The target is a corrinoid adenosyltransferase from candidate phyla bacteria.

Target sequence: MFKVYTKQGDNGFTLLPKISKKISKSDLVFEVLGTFDELGVCLGFLHTARLNDVKKVSIEVQKDLLSLGSLIISQGKISDATRKNWEKRVKELEEVIDYFQAKTDSIQSFILPGGCRESAFLHLSRVTCRRLERLVVRYIKKKKDMVFVVKYLNRLSDLLFVMARYVNKKLGFKDLIWENKA

Starting antibody Fv: VH: QVQLVQSGAEVKKPGASVKVSCKASGYDFISYNLSWVRQAPGQGIEWMGWISPSFYLINYAQKVQGRVTMTTDRSTSTAYMDLRSLRSDDTAVYYCARLPFFGGDSEDEEEYEDVWGQGTTVTVSS VL: DVVMTQSPLSLPVTLGQPASISCRSSQSLLHSNGNLFLNWFQQRPGQSPRRLIYKASNRSSGVPDRFSGSGSGTDFTLKISRVEAEDVGFYYCMQALSLSSTFGGGTKVEIK

Backbone model:
């Protein structure tokens, strides 16, 4: 039976699942994992989305985030097959972005994040995703075999933006345009 | 070996329905979108729609919207196209195809090669 | 929908001579990533279509170098530098940029 607590956590280190050694970057790794979890929770609000395509995409992204979170903390090298599969997944995400983008109007102004509740949660997820991307960049540093994780998160923030625009259009809410008037 | 194998030819009367199957093998079915097109005798190619098995996204051509349902079965790696309220101008060869079609941001388009089914002839006559 | 217009509709050619097929789209096929999303397909008699060219100018794997594509914005061309007997069939352009892909009306290439 796995112990609920250990004394190793009391001195600023903790045991991660399937890790037999303390990690010298333990504070950053916990910020990364916590932010992966936070983003997944944000997307959970979309399980009751009024648009089925938004709901289904959000669920599949949550599954991807669980897999990426587990992968990024692994200590071994990433196999070529795993890397190629995730690079293909990034390409699929680009196709999903184009799907939603084709169903929205062009916009050349800043918008105030908001509108319907689904749009608000998608924007919350977007800015959380952008924070996670910054944390992952710091965590992986120059590990080129994990660049696909950064690419995924970068595309995901774009996806969340176009989905937020899409739900407002489809549900009859307008994006509020902000203009900087002196 | 990547291939798409379609169900056999169908002869239908006007007002009936047809369901064409497309079984994929040799690749990860859910990782690629699938398109349906048709080609009437002596005519060009008409796009009917596509489906994303991975994200459960579907898009139908406007001309057939309301009469077509496209589905997938991940467990058998099979796609289906169900066309209802058949008319004589639905007589065509129906193809499933794995096509690159949105454009995306990736530069590795050659890894996304097209794969075509052999075609399914559907004849609608009284 | 993006309308794709091909010309000519019929192209009789002499073996060993060049051939050229034009395709025009009703709107620009330039994606925000800088790529032109125009494909060319070949359909030989009795066969399924096969992609020849993607992103306006890139040959698909296994396509002979006598096939080339070019174009910009809304105007695209497929060229065959020296027509061979196996090139008989129909050629289609297809836009791959929008949600609803569309094909050109096709060009029949036949030996004369």
């Amino acid at each position: 039976m796995f112990k609920v607590y250990t004394k190793q956590g009391d001195n600023g280190f903790t045991l991660l699942p399937k890790i037999s050694k303390k990690i010298s970057k333990s504070d950053l790794v916990f910020e990364v994992l916590g932010t992966f979890d936070e983003l997944g929770v944000c997307l959970g609000f979309l399980h009751t989305a009024r648009l089925n395509d938004v709901k289904k995409v959000s669920i599949e992204v949550q599954k991807d985030l669980l897999s990426l979170g587990s992968l990024i903390i692994s200590q071994g090298k990433i196999s070529d097959a795993t890397r190629k599969n995730w690079e293909k997944r990034v390409k699929e995400l680009e196709e999903v972005i184009d799907y939603f983008q084709a169903k929205t109007d062009s916009i050349q102004s800043f918008i105030l994040p908001g509108g319907c509740r689904e749009s608000a949660f998608l924007h919350l997820s977007r800015v959380t995703c952008r924070r996670l991307e910054r944390l992952v960049v710091r965590y992986i540093k120059k590990k080129k075999d994990m660049v696909f994780v950064v690419k995924y998160l970068n595309r995901l923030s774009d996806l969340l933006f176009v989905m937020a625009r899409y739900v407002n259009k489809k549900l009859g809410f307008k994006d509020l345009i902000w203009e900087n008037k002196a | 070996q990547v291939q798409l194998v379609q169900s056999g030819a169908e002869v239908k009367k006007p007002g009936a329905s047809v369901k064409v199957s497309c079984k994929a093998s040799g690749y990860d079915f859910i990782s690629y979108n699938l398109s349906w097109v048709r080609q009437a005798p002596g005519q060009g190619i008409e796009w009917m729609g596509w489906i994303s098995p991975s994200f459960y996204l579907i898009n139908y051509a406007q001309k057939v919207q309301g009469r077509v349902t496209m589905t997938t079965d991940r467990s058998t790696s099979t796609a289906y196209m169900d066309l209802r309220s058949l008319r004589s101008d639905d007589t065509a060869v129906y193809y499933c195809a794995r096509l690159p079609f949105f454009g995306g941001d990736s530069e590795d388009e050659e890894e996304y090669e097209d794969v075509w089914g052999q075609g399914t002839t559907v004849t609608v006559s009284s | 929908d993006v309308v794709m217009t091909q010309s000519p509709l019929s192209l009789p050619v002499t073996l060993g001579q060049p051939a050229s097929i034009s395709c025009r789209s009703s709107q620009s096929l330039l994606h925000s990533n800088g790529n032109l999303f125009l494909n060319w397909f070949q359909q030989r008699p009795g066969q399924s279509p096969r992609r020849l060219i993607y992103k306006a100018s890139n040959r698909s794997s296994g396509v002979p170098d006598r096939f080339s594509g070019s174009g910009s914005g809304t105007d695209f061309t497929l060229k065959i530098s020296r027509v061979e007997a196996e090139d008989v069939g129909f050629y289609y352009c297809m836009q791959a940029l929008s949600l609803s892909s569309t094909f050109g009306g096709g060009t029949k290439v036949e030996i004369k």

Every structure and binding outcome here comes from prediction, not measurement.

The first round brings H:Ser54Val, H:Phe102His and H:Asp108Asn, and the binder is predicted to end up binding far worse. (H: and L: mark the binder's heavy and light chains, target residues have no prefix, and each chain is numbered sequentially.) In the starting baseline, H:Ser54 hydrogen-bonds to Arg89 and Glu92, H:Phe102 rests against Glu95, Asp98 and Tyr99, and H:Asp108 grazes Lys91. Valine has no hydroxyl to make those bonds, but the variant has no reliable pose, so the cause is uncertain.

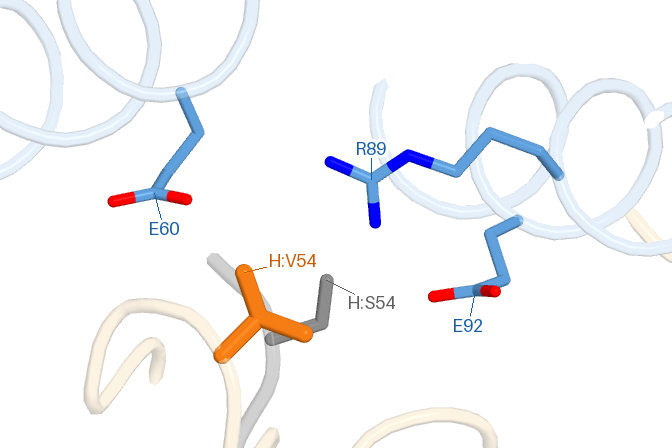
H:Ser54Val near Glu60, Arg89 and Glu92, with the variant laid onto the earlier pose (old side chain gray, new one orange, target residues blue). Only one of the repeated predictions is pictured each time, with dashes for its possible hydrogen bonds; the text counts only contacts that most of the models share.

Should H:Tyr32Phe, H:Gly103Tyr and H:Tyr112Arg be made, predicted recognition of the target deteriorates sharply. H:Tyr32 lies against Lys88, while H:Gly103 and H:Tyr112 only brush Asp98 and Glu95. The substitutions remove a hydroxyl, add a ring and introduce a positive charge, and without a dependable pose their effects cannot be separated.

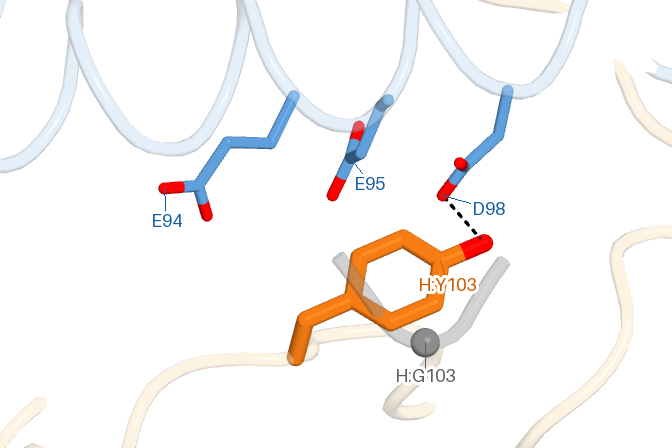
H:Gly103Tyr beside Glu94, Glu95 and Asp98.

Pairing H:Ser31Asn with H:Glu111Tyr greatly weakens modelled binding. H:Ser31 sits against Lys88, and H:Glu111 has no steady partner. The variant finds no convincing placement, and these sparse contacts do not explain why.

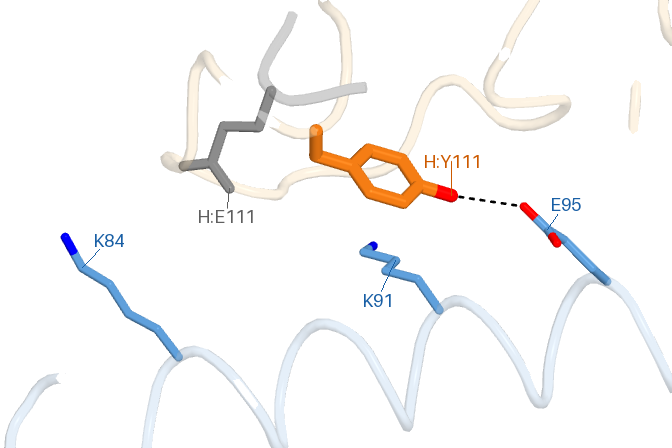
H:Glu111Tyr with Lys84, Lys91 and Glu95.

With H:Tyr32Arg and H:Leu57Phe in place, the binder is predicted to fall far short of the baseline. H:Leu57 nestles among Asp53, Val57, Val96 and Tyr99, a mostly hydrophobic patch where a rigid ring may not fit. Arginine at H:32 would also put a positive charge next to Lys88. Either could matter, but no trustworthy pose emerges.

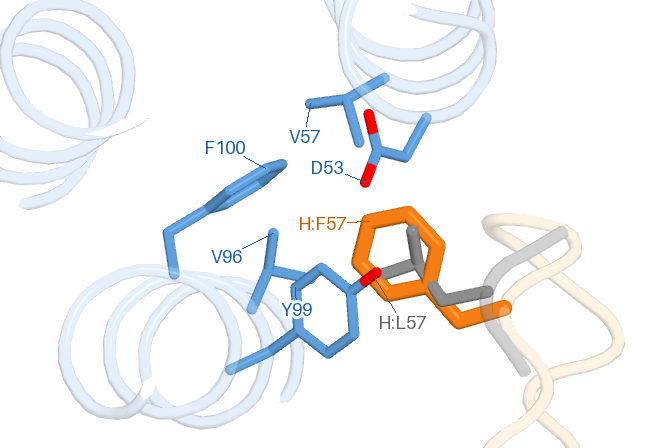
H:Leu57Phe among Asp53, Val57, Val96, Tyr99 and Phe100.

As for H:Ser31Phe with H:Phe55Leu, the binder is again expected to bind far worse. H:Phe55 spreads across Val57, Glu60, Arg89, Glu92, Leu93 and Val96, and leucine probably cannot cover the same surface. The bulky new ring at H:31, near Lys88, is another suspect, and the variant's pose is too uncertain to judge.

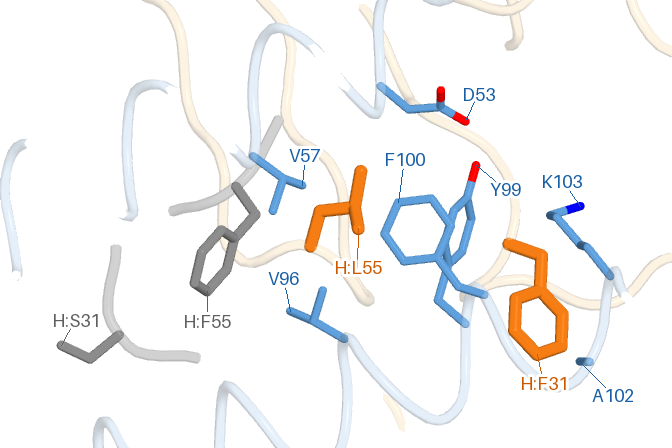
H:Phe55Leu and H:Ser31Phe, shown with Asp53, Val57, Val96, Tyr99, Phe100, Ala102 and Lys103.

Make H:Ser31Gln and H:Ile58Thr, and predicted recognition improves. Glutamine leans on Lys88 as serine did, and threonine, like isoleucine, only skims Tyr99. The visible changes lie elsewhere: framework residue H:Arg74 gains a salt bridge to Glu60, while H:Tyr32 leaves Lys88 and L:His31 loses its hydrogen bond to Asp98. That suggests a small shift in how the binder sits, attributable to neither substitution alone. Both enter the baseline.

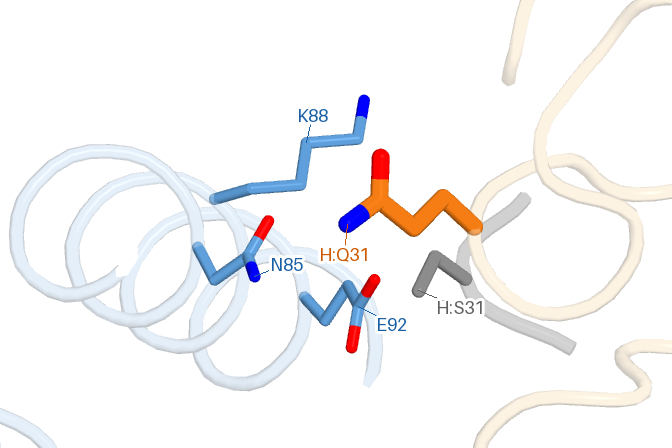
H:Ser31Gln near Asn85, Lys88 and Glu92.

Together, H:Ile30Thr, H:Phe102Lys and L:Asn33Asp strengthen computed binding. In this baseline, H:Phe102 merely rests on Asp98. Lysine forms a salt bridge with it, lies along Glu95 and hydrogen-bonds to that residue through its backbone. A positive charge suits this acidic stretch of helix and is the likeliest source of the gain, since H:30 still just grazes Glu92 and L:33 has no stable contact.

Nearby, H:Tyr32 returns to Lys88 with a hydrogen bond and H:Phe101 settles on Lys91. The salt bridges from H:Arg74 to Glu60 and H:Glu111 to Lys88 drop out, as does the contact of L:Leu99 with Lys103. All three substitutions carry forward.

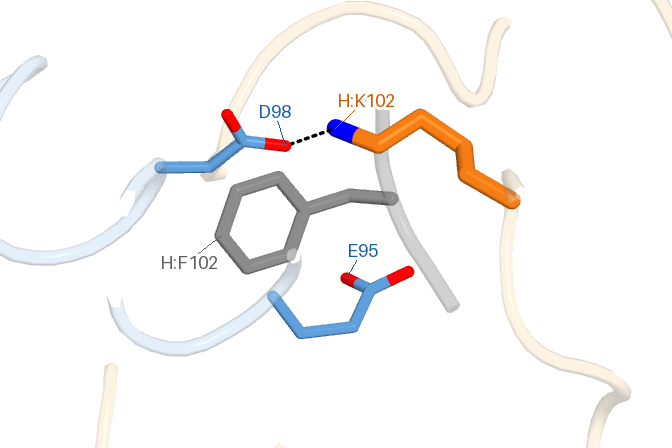
H:Phe102Lys with Glu95 and Asp98, the old binder laid onto the new pose.

With H:Gly103Tyr and H:Glu110Asp in place, the binder is predicted to outbind the baseline, and both are kept. Where glycine hardly reached Lys91 and Glu94, tyrosine lays its ring against Glu94 and Asp98 and hydrogen-bonds to Asp98. H:110 stays clear of the target, so the tyrosine probably matters more. H:Asn33 regains a hydrogen bond to Glu95, although H:Tyr32 loses its bond to Lys88, H:Phe55 leaves Glu92 and H:Phe101 leaves Glu95. The same tyrosine was part of the poor second round, so its companions or the surrounding loop seem to matter.

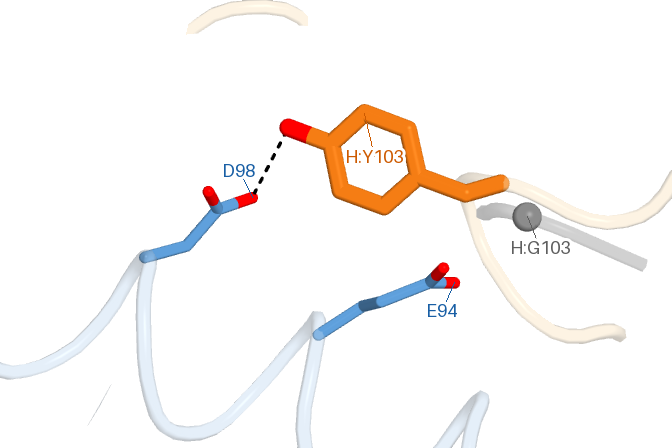
H:Gly103Tyr against Glu94 and Asp98.

As for H:Thr58Gly, H:Tyr103Trp and H:Asp108Glu, modelled binding ends up far worse. Tryptophan still covers Glu94 and Asp98 but loses the hydrogen bond. The longer acid at H:108 comes close to Glu87, where like charges repel, and glycine at H:58 may loosen CDR-H2 while still skimming Tyr99. These costs apparently outweigh added contacts from H:Tyr32 to Lys88, H:Phe55 to Glu92 and H:Asn59 to Lys103.

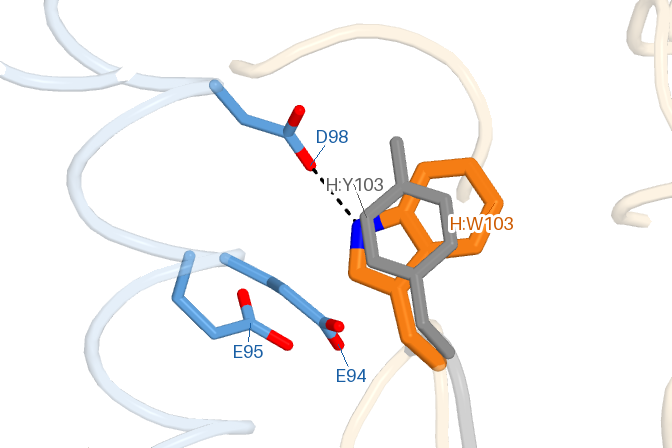
H:Tyr103Trp with Glu94, Glu95 and Asp98.

Should H:Asn33His, H:Thr58Ile and H:Lys102Leu be made, recognition is expected to deteriorate severely. Histidine keeps the hydrogen bond to Glu95 and adds packing, and H:58 remains marginal. Leucine, however, makes no lasting contact, giving up both the Asp98 salt bridge and the backbone bond to Glu95. H:Phe101 and H:Tyr103 move onto Glu95 and L:His31 bonds to Asp98, but these seem poor replacements for the lysine.

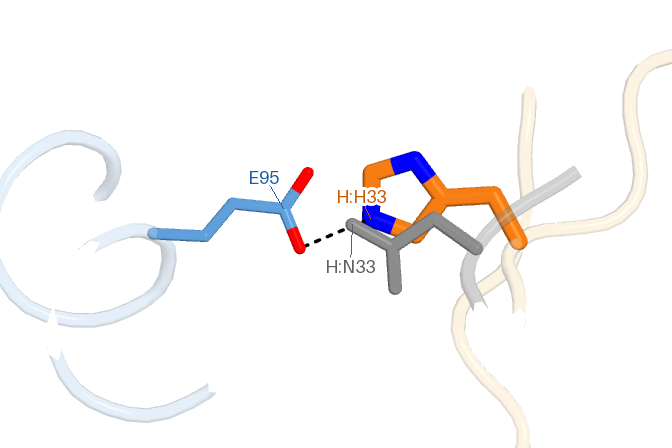
H:Asn33His beside Glu95.

The pair H:Gln31Glu and L:Leu99Ser leaves predicted binding about unchanged, and the baseline stands. H:31 trades the hydrogen bond it now makes to Asn85 for a salt bridge with Lys88. The smaller serine at L:99 touches Asp98 instead of Tyr99 and Ala102, while H:Asn59 picks up Tyr99 and H:Phe55 picks up Glu92. Gains and losses may cancel, or both positions may simply tolerate these changes.

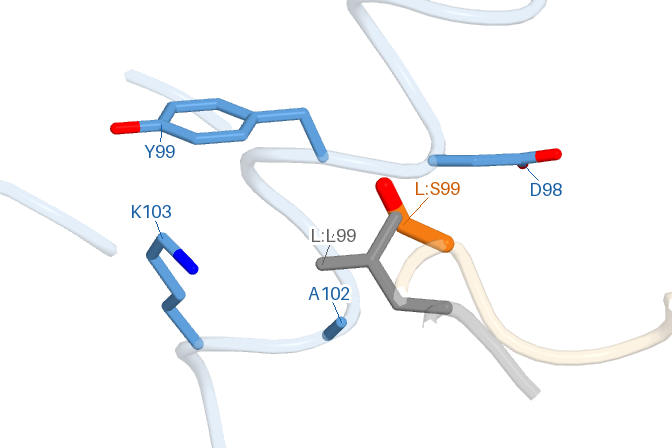
L:Leu99Ser near Asp98, Tyr99, Ala102 and Lys103.

With H:Phe101Tyr and H:Lys102Tyr in place, the binder is computed to trail the baseline by a wide margin. H:Phe101 lies across Lys88, Lys91 and Glu92, whose long side chains offer a ring plenty of nonpolar surface. Tyrosine moves to Glu95 and Asp98, hydrogen-bonding to the latter, while H:102 disengages. The loop seems to give up two holds for one. L:Leu99 also loses Ala102, though H:Gln31 gains Lys88 and H:Phe55 gains Glu92.

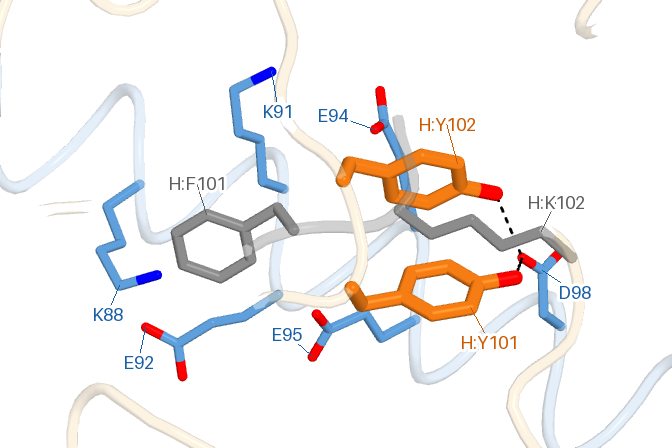
H:Phe101Tyr and H:Lys102Tyr with Lys88, Lys91, Glu92, Glu94, Glu95 and Asp98.

As for H:Phe55Leu with H:Asp105Gln, the binder is predicted to bind far worse. H:Asp105 makes only glancing contact with Lys91, whereas H:Phe55 covers Val57, Glu60, Arg89, Leu93 and Val96. Leucine here has now twice accompanied the loss of a credible pose, with different partners, which points to a need for the ring without proving it.

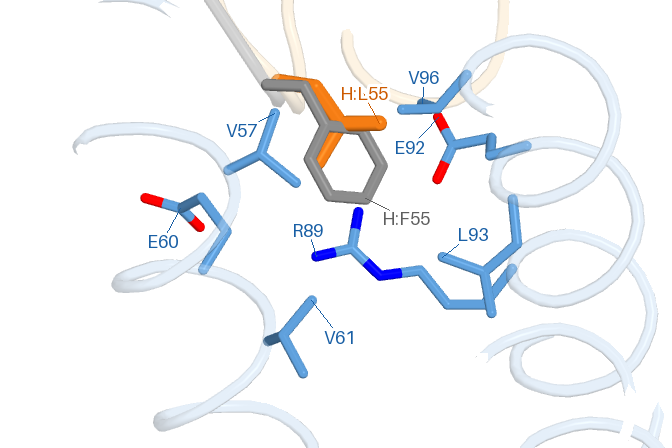
H:Phe55Leu among Val57, Glu60, Val61, Arg89, Glu92, Leu93 and Val96.

Make H:Gln31Asn, H:Phe101Tyr and H:Lys102Ser, and modelled recognition deteriorates steeply. The shorter asparagine loses the hydrogen bond to Asn85 and only brushes it, Lys88 and Glu92. H:Tyr101 again moves to Glu95 and Asp98, serine at H:102 holds nothing, and L:Leu99 slips off Ala102. Leucine, tyrosine and serine have each failed to keep the lysine's contacts, though always alongside other substitutions.

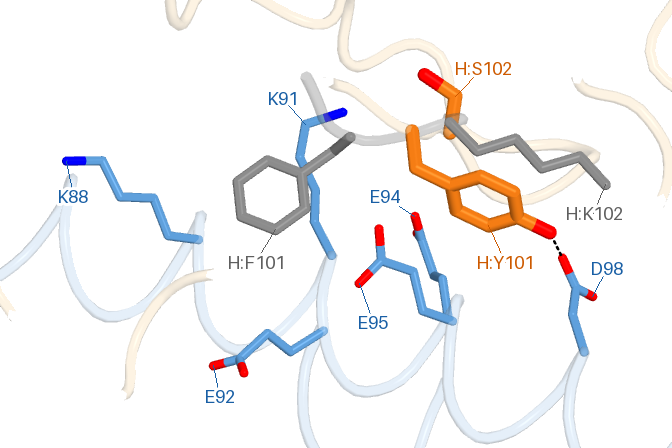
H:Phe101Tyr and H:Lys102Ser with Lys88, Lys91, Glu92, Glu94, Glu95 and Asp98.

Combining H:Leu57Pro, H:Asp105Tyr and H:Glu111Gln drastically weakens predicted binding. H:Asp105 and H:Glu111 have little or no hold on the target, while H:Leu57 fills the patch around Val57, Val96 and Tyr99. Proline would reach less far and constrain the backbone, making it the natural suspect, but there is no reliable pose to check.

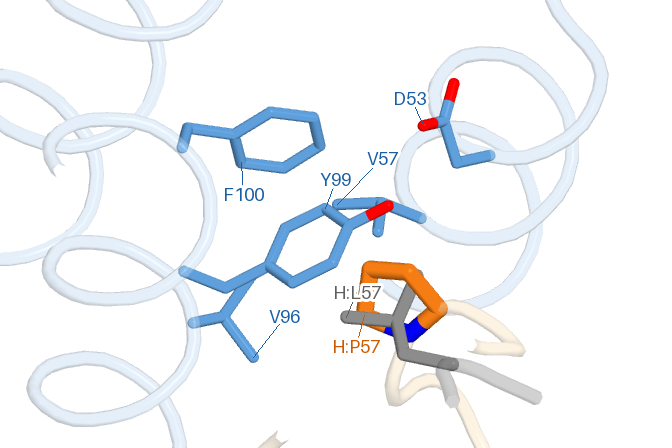
H:Leu57Pro near Asp53, Val57, Val96, Tyr99 and Phe100.

With H:Ser54Gly, H:Asp108Tyr and L:Leu99Pro in place, the binder is expected to outbind the baseline. Glycine replaces serine's hydrogen bonds to Arg89 and Glu92 with a backbone bond to Arg89, perhaps letting the loop sit closer than a bulkier residue such as valine would. H:Tyr108 reaches Lys84, where aspartate had no partner, and L:Pro99 adds Asp98 to the contacts with Tyr99 and Ala102. H:Phe55 also regains Glu92, H:Asn59 meets Tyr99, and the H:Arg74 salt bridge to Glu60 returns. The credit cannot be divided, and all three join the baseline.

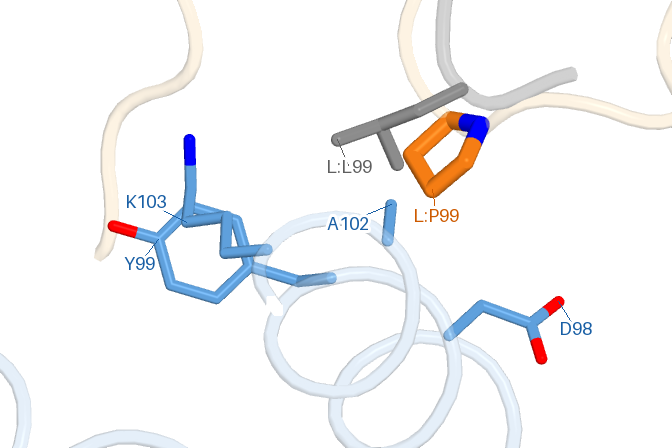
L:Leu99Pro with Asp98, Tyr99, Ala102 and Lys103.

As for H:Ser52Thr, H:Thr58Gln and H:Tyr103Glu, the binder ends up with far worse predicted binding. Glutamate loses all of tyrosine's contacts with Glu94 and Asp98, plausibly through charge repulsion, and H:Phe101 slides from Lys88 and Lys91 to Glu95. H:52 loses its faint touch on Glu92, and H:Gln58 only grazes Lys56 and Tyr99. A new hydrogen bond from H:Asn59 to Lys103, and H:Arg74 moving away from the like-charged Lys63, do not appear to compensate.

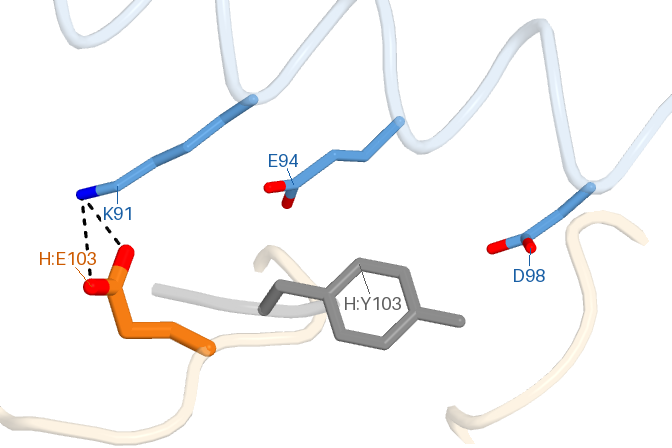
H:Tyr103Glu near Lys91, Glu94 and Asp98.

The best design is the baseline from round sixteen, which has a confidently modelled interface and is predicted to bind far better than the start. It carries H:Ile30Thr, H:Ser31Gln, H:Ser54Gly, H:Ile58Thr, H:Phe102Lys, H:Gly103Tyr, H:Asp108Tyr, H:Glu110Asp, L:Asn33Asp and L:Leu99Pro.

Final sequence: VH: QVQLVQSGAEVKKPGASVKVSCKASGYDFTQYNLSWVRQAPGQGIEWMGWISPGFYLTNYAQKVQGRVTMTTDRSTSTAYMDLRSLRSDDTAVYYCARLPFKYGDSEYEDEYEDVWGQGTTVTVSS VL: DVVMTQSPLSLPVTLGQPASISCRSSQSLLHSDGNLFLNWFQQRPGQSPRRLIYKASNRSSGVPDRFSGSGSGTDFTLKISRVEAEDVGFYYCMQALSPSSTFGGGTKVEIK

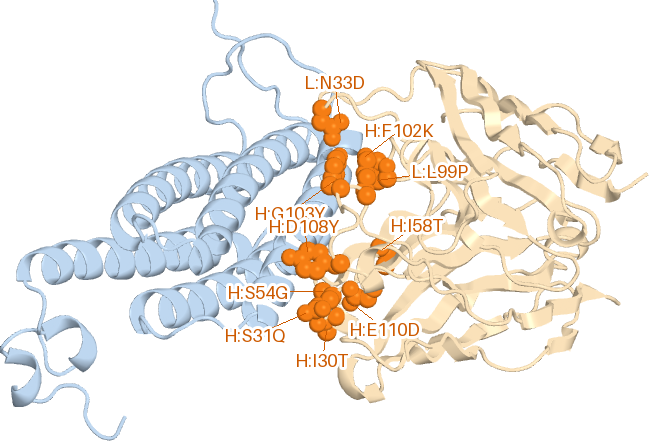
The whole final complex, target pale blue and binder pale orange, with side chains that differ from the start as orange spheres.

On this helical surface, the predictions favor a hydrophobic anchor from CDR-H2: phenylalanine at H:55 and leucine at H:57 over Val57, Leu93, Val96 and Tyr99, flanked by H:Trp50 and H:Tyr56. In CDR-H3 they favor phenylalanine at H:101 across Lys88, Lys91 and Glu92, followed by lysine at H:102 and tyrosine at H:103, which meet the acidic Glu94, Glu95 and Asp98 with a positive charge and a hydrogen-bonding ring. At the edges, the favored design uses amides at H:31 and H:33 to bond with Asn85 and Glu95, tyrosines at H:32 and H:108 on Lys88 and Lys84, glycine at H:54 by Arg89, and proline at L:99 on Tyr99.

The predictions disfavor shrinking H:55, reshaping H:57, removing the charge at H:102, losing the hydrogen bond from H:103, and bringing acids close to Glu87, Glu94 or Asp98. Because every round changes several residues, these preferences are inferences, best supported where the same pattern recurs with different companions.